# Shaping a nanobody against a bacterial carrier domain

We start with a 126-residue nanobody docked against a largely helical target, a bacterial carrier domain-containing protein. Every structure and every effect on binding here is a computer prediction, with nothing measured.

Target sequence: MEELLTKVRTAFQSAFSIDPQTVTIDTVPSDVPAWDSMGHVTLASSLEQAFGLTFDVDDLMAMEDVKSICRVVQSKLGQVQRA

Starting nanobody: QVQLQESGGGLVQAGGSLRLSCAASGNTFSIVEMGWYRQAPGKERELVASIIDEDVIEYADSVKGRFTISRDNAKNTVYLQMNSLKPEDTAVYYCAADDGLRPRRRGPGGLDFQYWGQGTQVTVSS

Structure prediction before any mutation:
Amino acid sequence: MEELLTKVRTAFQSAFSIDPQTVTIDTVPSDVPAWDSMGHVTLASSLEQAFGLTFDVDDLMAMEDVKSICRVVQSKLGQVQRA
Amino acid sequence: QVQLQESGGGLVQAGGSLRLSCAASGNTFSIVEMGWYRQAPGKERELVASIIDEDVIEYADSVKGRFTISRDNAKNTVYLQMNSLKPEDTAVYYCAADDGLRPRRRGPGGLDFQYWGQGTQVTVSS
């Protein structure tokens, strides 16, 4: 079973070409130079592909750090399973 | 409406262990995050630990290495294993849960979670 953070790390690697092991629950945009406003959109696209999700504007705005990304993704996965 | 029921608190000698449990009931389908906060007399409520998934866990620095949070999603129950307890761990421990239906922010002096238990007293004697 693949863990939530592991898939998020893969999305960071895909979006920013960084070592996924450097991505932790404490990681914030200032820790990742490529994670600017354009990088945020790229990262969101990588997360959508990794999880099979579609994010709206409110989801993107809530992705303030890695922990927040995990919370958004988990919430969206729960919505899909209920539908 | 989500209801949280804590259990497992009590009096323990320094160096001892306790395990807290918190069962969620009601509309639990959307609960995304569960956690534990504590409040000692005269102090502000502080995060102890929270969990979203097995590899998405946060601990306060003061409890890292001593406390372990875990979650049974089938039962919507969160546990806090507290080892190597110290007198400064004495507090009322509150279970908290968030359903993730709305974006949540950490605010100054504010609480991030929507649902709270009534609390369970943990007292660590020297």

Numbering runs sequentially along each chain, without an antibody scheme.

The nanobody's CDR2 loop lies across the target's N-terminal region, where binder D55 hydrogen bonds to the backbone of target L4, L5 and T6, and binder V56 rests against target L4, L5, I25 and C70. Binder E33 forms salt bridges with target K67 and R71, and binder E58 also pairs with K67. Farther along that helix, F29 of CDR1 leans on target R82, and the backbone of G100 in CDR3 bonds to target S75.

Each variant changes the nanobody alone, and is built on and compared with the best design so far.

## 1. D53N+D99Y+Q114R

D53N+D99Y+Q114R is computed to be strongly unfavorable. Binder D53 had bonded to the backbone of target L4, while D99 and Q114 had no stable partners. The variant has no reliable pose, so we cannot tell which change matters.

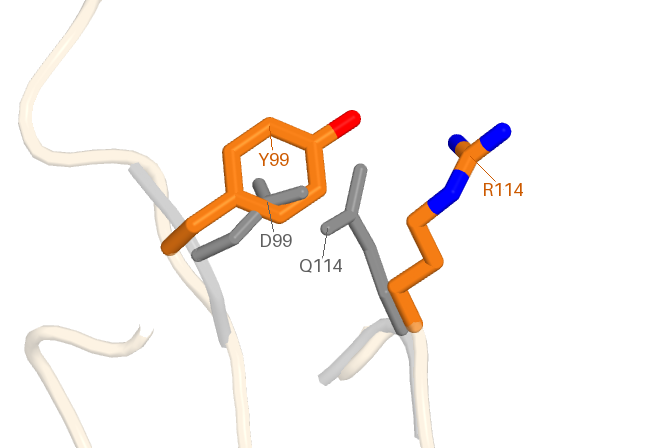
D99Y and Q114R on the earlier pose, with old side chains gray and new ones orange; target residues, blue in these close-ups, are too distant to appear. Each close-up shows one of several predicted models, with close polar atoms joined by dashes; the text follows the consensus of the predictions, so the two can differ.

## 2. V32D+E33D+D55H

By the score, V32D+E33D+D55H is inferior. No dependable complex emerges. A charge replaces the valine lying against target R71, Q74 and S75, the acid bridging K67 and R71 gets shorter, and a ring replaces the aspartate holding the target backbone. Any of these could be costly.

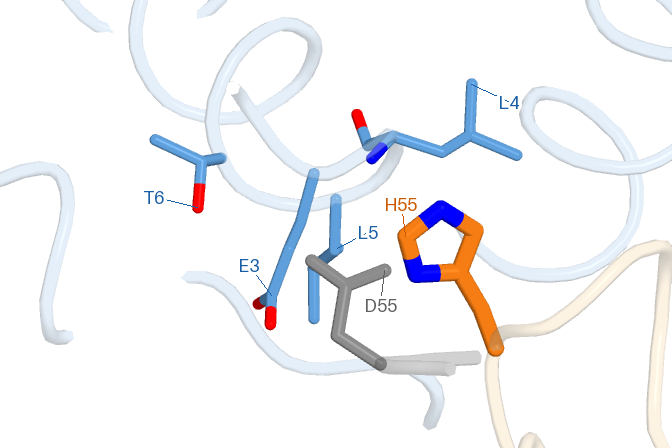
D55H on the earlier pose, beside target E3, L4, L5 and T6.

## 3. D53N+E54D+E58L

The combination D53N+E54D+E58L is far inferior by the score, and its placement is uncertain. Position 54 stays acidic where it had faced target E3. Leucine at 58 cannot keep the salt bridge to target K67, a plausible source of the loss.

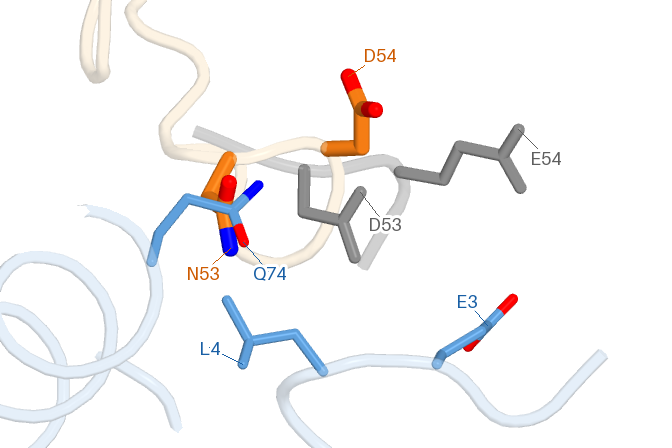
D53N and E54D on the earlier pose, near target E3, L4 and Q74.

## 4. F29S+M34T+L101Y

F29S+M34T+L101Y is computed to be favorable, and becomes the best design so far. Binder L101 had no lasting contact, but tyrosine packs against target D59, A62, V72 and S75 and hydrogen bonds to D59. This added surface may explain the gain, though it is not tested alone.

Binder S29 trades ring packing for a backbone hydrogen bond to target R82, and T34 stays out of the interface. Binder G100 loses its bond to S75, while the like-charge encounter between binder E54 and target E3 disappears.

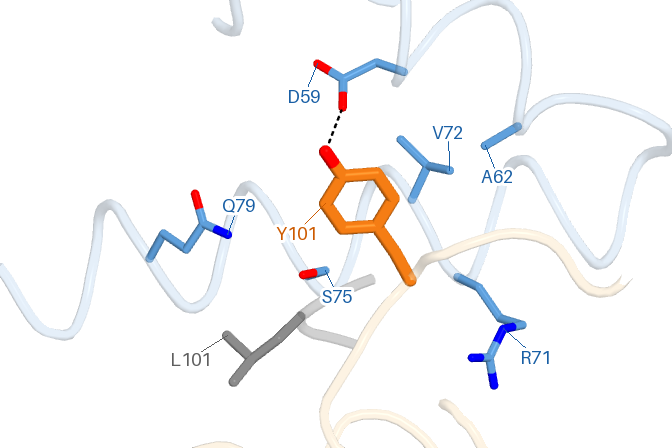
L101Y, with the old binder on the new pose, among target D59, A62, V72 and S75.

## 5. E54N+D55K+I57V

With E54N+D55K+I57V, the computed effect is very unfavorable, and docking is unresolved. Binder E54 and I57 only grazed the target, making D55K the natural suspect. Lysine might seem suited to nearby target E3, but it cannot accept hydrogen bonds from backbone amides as aspartate can.

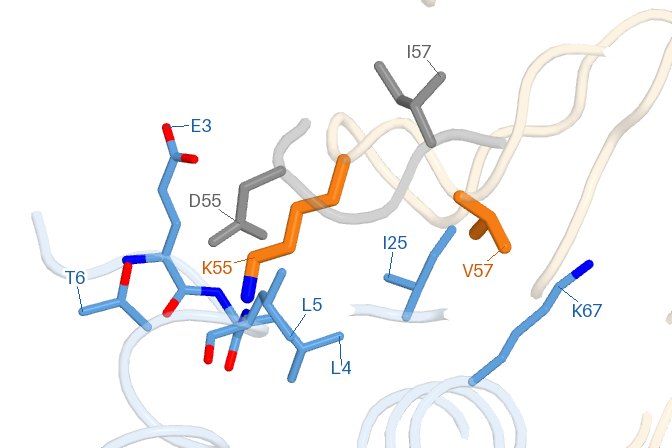
D55K and I57V on the earlier pose, with target E3 to T6, I25 and K67.

## 6. S29N+E33A+E58D+D98L

S29N+E33A+E58D+D98L is much inferior by the score. Binder E33 had paired with target K67 and R71, and D98 with R71. Removing both acids probably leaves this basic patch poorly matched. Without a trustworthy pose, we cannot read the effects at 29 and 58.

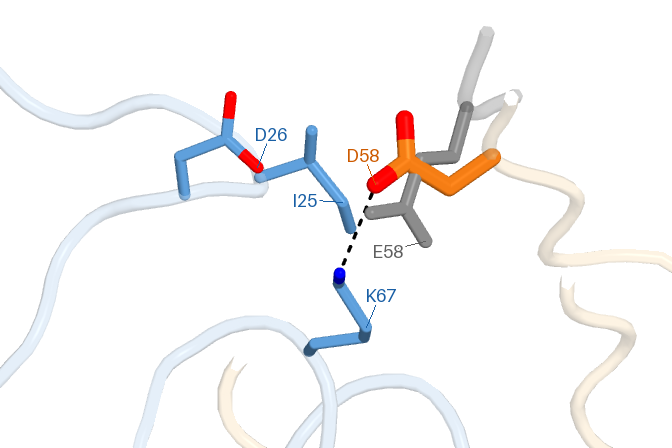
E58D beside target I25, D26 and K67.

## 7. S29G+D55N+I57L+R104K

The set S29G+D55N+I57L+R104K is computed to be highly unfavorable, with no settled binding mode. Binder position 104 stays positive where it had neighbored target K67 and R71. Asparagine at 55 keeps aspartate's shape but loses its charge, which may weaken the hold on the target backbone.

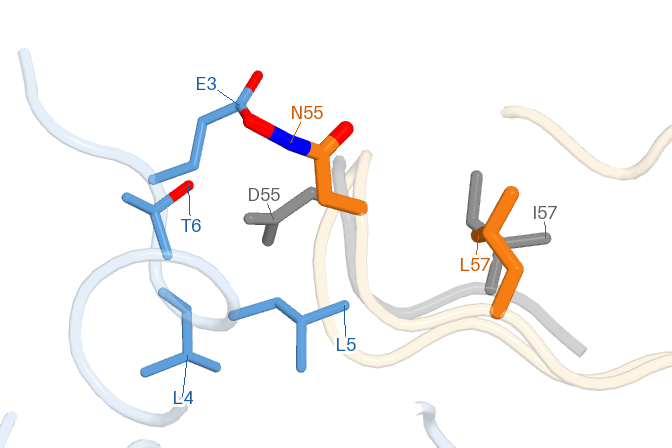
D55N and I57L near target E3, L4, L5 and T6.

## 8. E58D+Y101E

E58D+Y101E is superior by the score and is carried forward. The pose shifts. The shorter acid at 58 keeps its salt bridge to target K67 and adds packing there, while staying near I25 and the like-charged D26. Binder E101 gives up tyrosine's contacts for a salt bridge to target R82, and binder S29 loses its bond to that arginine. Better charge pairing may outweigh the lost packing.

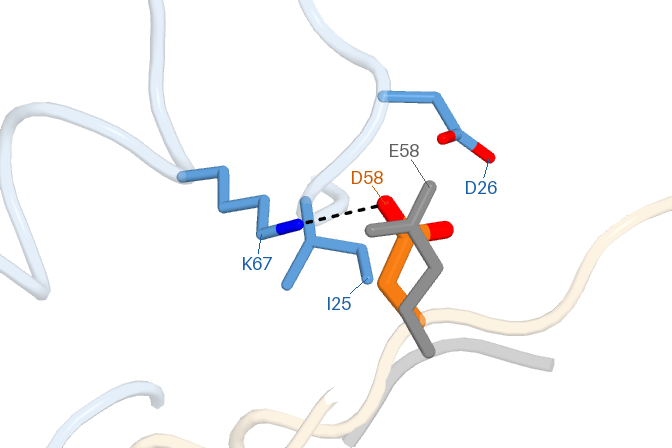
E58D with target I25, D26 and K67.

## 9. I57L+D58G+R102Y+P103A

By the score, I57L+D58G+R102Y+P103A is far inferior, and no convincing pose remains. Binder R102 and P103 had no persistent contacts, and I57 only brushed target I25. Glycine at 58 removes a bridge to target K67 and loosens the backbone, either of which could hurt.

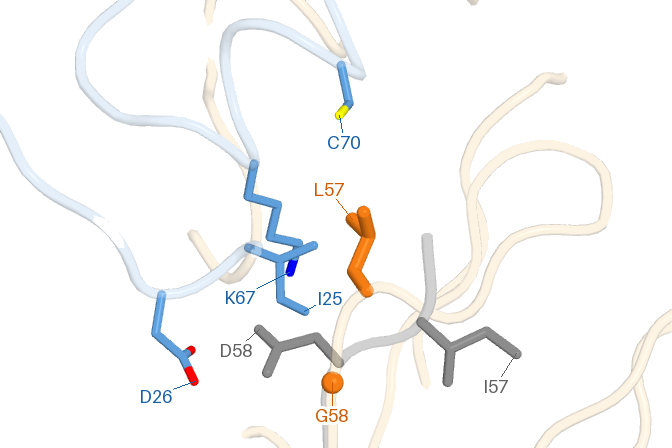
I57L and D58G on the earlier pose, near target I25, D26, K67 and C70.

## 10. D53N+E101Y+L111D

D53N+E101Y+L111D is computed to be unfavorable. The returning tyrosine gives up the bridge to target R82 and only skims S75 and Q79. Binder N53 loosens its contact with target L4, D55 loses its packing on L5 and its bond to T6, and I52 loses a backbone bond to Q74. Binder S29 regains its bond to R82, apparently too little compensation. Position 111 remains without a stable partner.

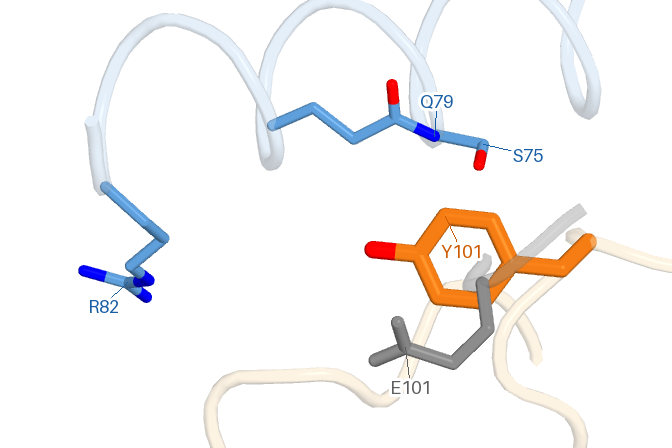
E101Y near target S75, Q79 and R82.

## 11. D53N+I57L+E101Y

D53N+I57L+E101Y is superior by the score, giving a new best design so far. Here binder Y101 exchanges the R82 bridge for a hydrogen bond to target D59 and packing on V72 and S75. Binder N53 touches target M1 and L4 and bonds to the M1 backbone. Binder I52 gains target C70, although the same I52 and D55 contacts are lost as in variant 10.

Those two variants differ only at 57 and 111. Since binder L57 still scarcely reaches target I25, direct contacts at these positions do not explain the reversal.

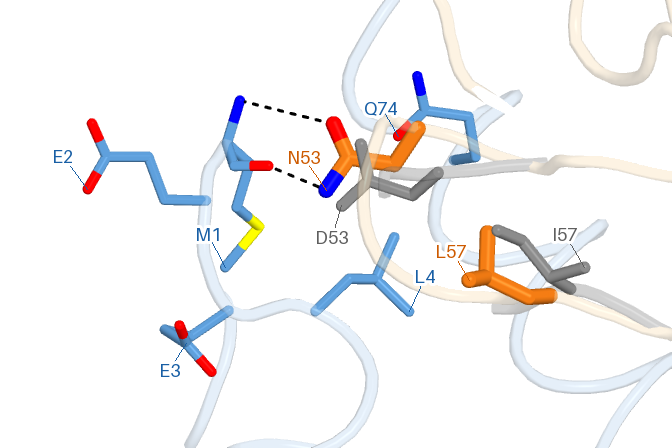
D53N and I57L, with target M1 to L4 and Q74.

## 12. I52V+E54I+G100D+Y101P

The computed effect of I52V+E54I+G100D+Y101P is favorable, and we keep all four changes. Binder V52 retains target C70 and Q74 but releases K67 and R71. Binder I54 packs against target E3, without glutamate's potential for repulsion. Binder D100 makes a backbone hydrogen bond to target R71, which glycine hardly touched. Binder P101 gives up the D59 bond but lies against target R71, V72 and S75, and may stiffen the loop.

Elsewhere, binder N53 switches its hydrogen bond from target M1 to Q74, while binder S29 and D55 gain packing on R82 and L5, respectively. The credit belongs to the set.

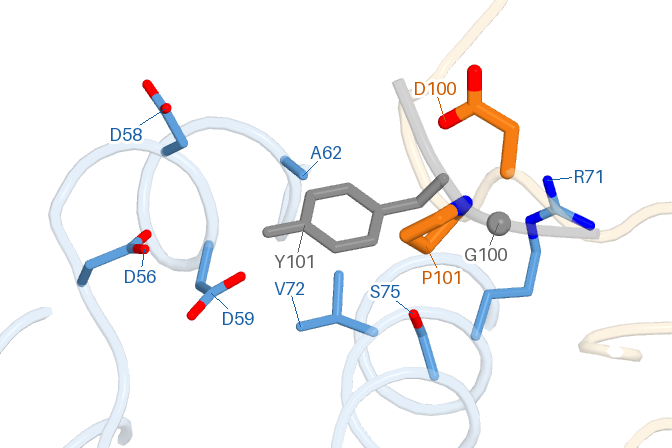
Y101P and G100D, with target D59, A62, R71, V72 and S75 among the residues drawn.

## 13. S29A+V56L+L57K

S29A+V56L+L57K is computed to be markedly unfavorable, leaving the docking in doubt. Binder V56 had nestled against target L4, L5 and C70, where leucine may fit poorly. The variant also trims the serine touching target R82 and puts a charge near hydrophobic I25.

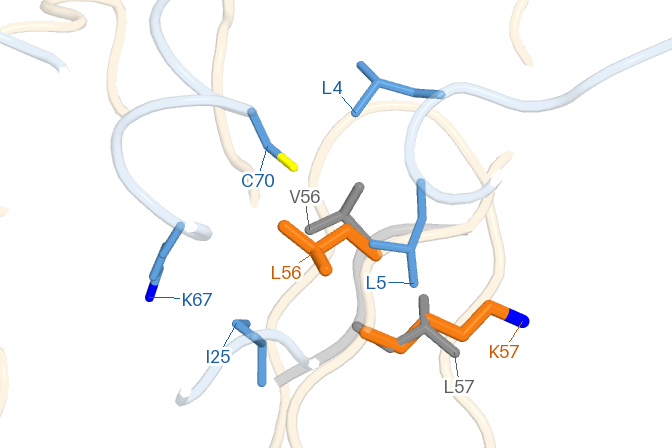
V56L and L57K near target L4, L5, I25, K67 and C70.

## 14. V52I+V56I+D100G

The score puts V52I+V56I+D100G far below the best design so far. Binder I56 keeps valine's partners, and I52 trades target C70 for K67 and R71. Binder G100 loses the backbone bond to R71, and binder N53, I54 and D55 lose contacts with target Q74, E3 and L5, respectively. Despite some gains elsewhere, the bulkier side chains may unseat CDR2, though the glycine could also be responsible.

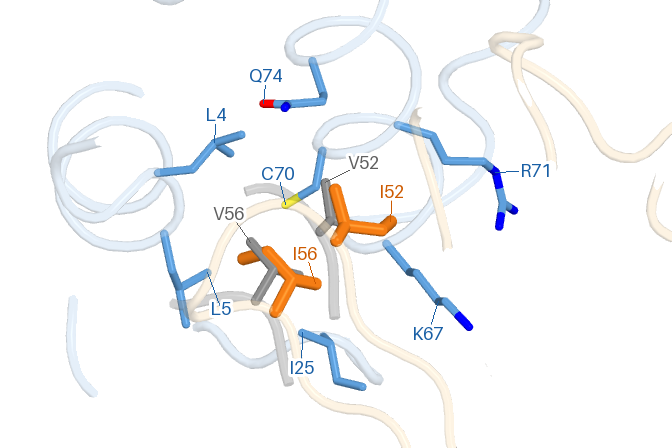
V56I and V52I among target L4, L5, K67, C70, R71 and Q74.

## 15. S29R+P101L+P103V

S29R+P101L+P103V is greatly inferior by the score, and the complex is poorly defined. Binder P101 had lain along the target helix, and P103 against target A62 and E64. Replacing both may relax a useful loop shape, while arginine at 29 risks repelling target R82.

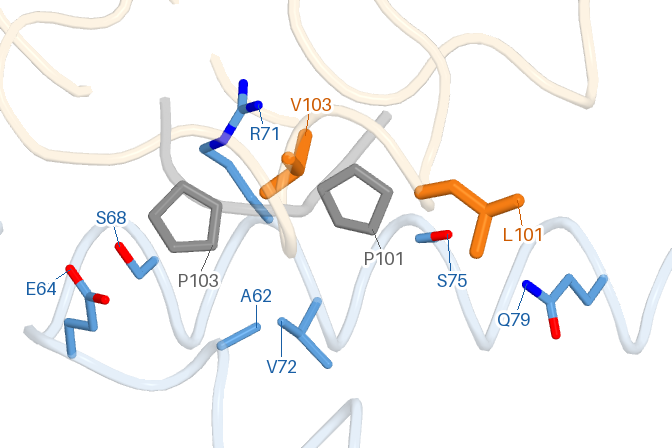
P101L and P103V on the earlier pose, near target A62, E64, R71, V72 and S75.

## 16. N53W+D55V+D58Q

For N53W+D55V+D58Q, the computed result is strongly unfavorable, with no credible pose. Three polar attachments are at stake: binder N53 to target Q74, D55 to the target backbone, and D58 to K67. Tryptophan is much bulkier, valine has no side-chain hydrogen bonding, and glutamine cannot form a salt bridge.

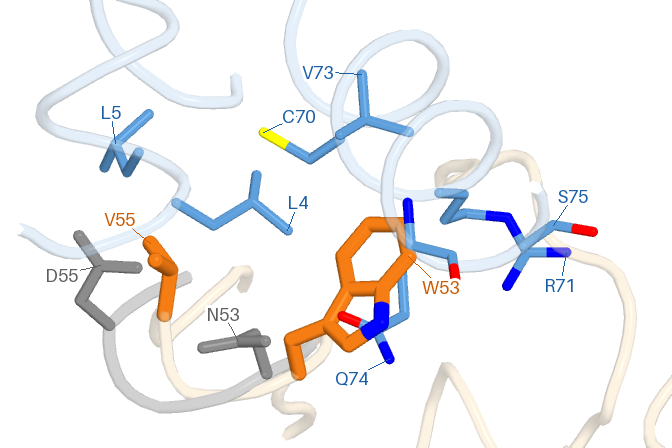
D55V and N53W on the earlier pose, near target L4, L5, C70 and Q74.

## 17. S29D+I31H

S29D+I31H is far inferior by the score. We might expect aspartate to pair with target R82, but it makes no stable contact and serine's packing is lost. Binder H31, like isoleucine, only grazes target Q74. Binder I54 and P101 also lose contact with target E3 and R71, respectively, suggesting a wider disturbance.

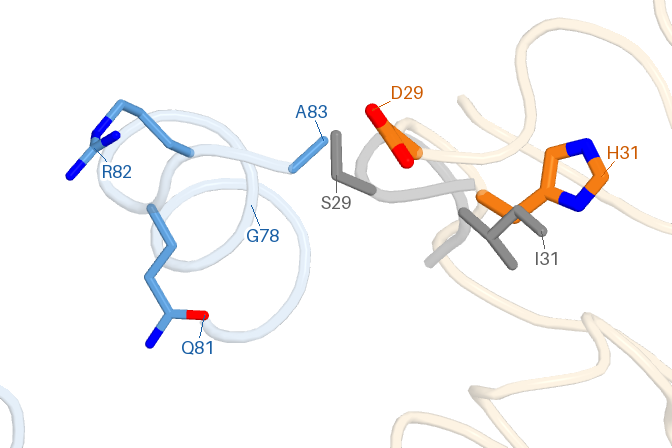
S29D and I31H beside target G78, Q81, R82 and A83.

## 18. E33D+D55N

The pair E33D+D55N is computed to be very unfavorable, and its pose is unreliable. Both changes look conservative, yet the shorter acid may not span target K67 and R71, and the neutral amide may grip the L4 to T6 backbone less well. We cannot separate these effects.

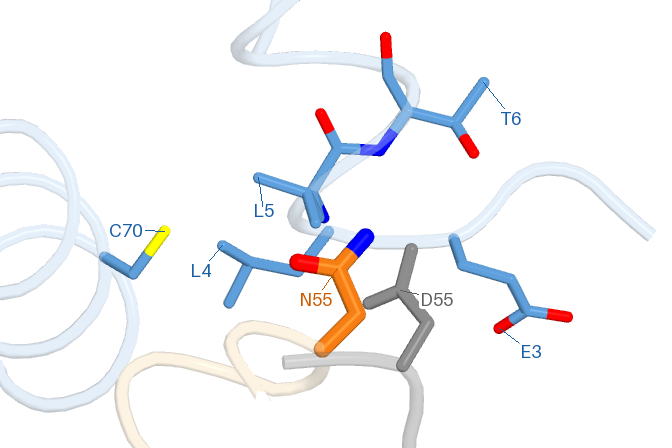
D55N on the earlier pose, with target E3 to T6 and C70.

## What this target wants

The overall best is variant 12, which accumulates the changes kept in variants 4, 8, 11 and 12. It is far superior to the start by the score, with a confidently predicted interface.

Final nanobody: QVQLQESGGGLVQAGGSLRLSCAASGNTSSIVETGWYRQAPGKERELVASIVNIDVLDYADSVKGRFTISRDNAKNTVYLQMNSLKPEDTAVYYCAADDDPRPRRRGPGGLDFQYWGQGTQVTVSS

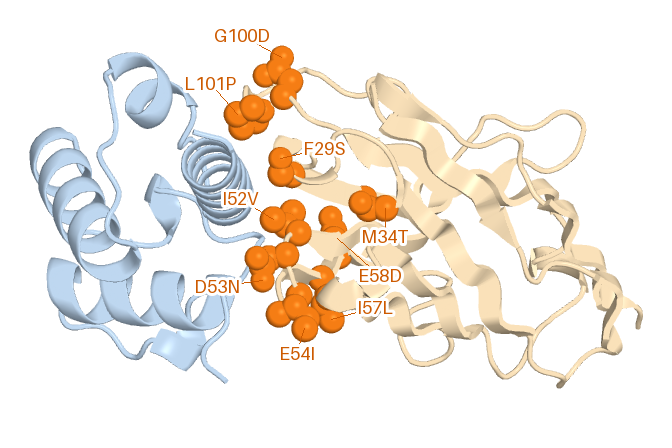
The final complex, with the target pale blue, the binder pale orange and side chains that differ from the start as orange spheres.

The predictions favor acids facing the target's basic patch: binder E33 between K67 and R71, D58 at K67, and D98 at R71. They also favor aspartate at 55, probably because it caps exposed backbone amides at the start of the target's first helix.

Around these anchors, the favored side chains are mostly compact. Valines at binder positions 32, 52 and 56 cover the target's helices, I54 meets target E3, and N53 bonds to Q74. Binder S29 rests against target R82, while D100, P101 and P103 seat CDR3 against target A62, E64, R71, V72 and S75. Position 101 is adaptable, with tyrosine, glutamate and proline each appearing in an improved design.

The predictions argue against replacing binder E33 or D55, removing the charge at 58, enlarging V56, or charging position 29. Because changes always come in groups, these warnings are inferences from recurring patterns.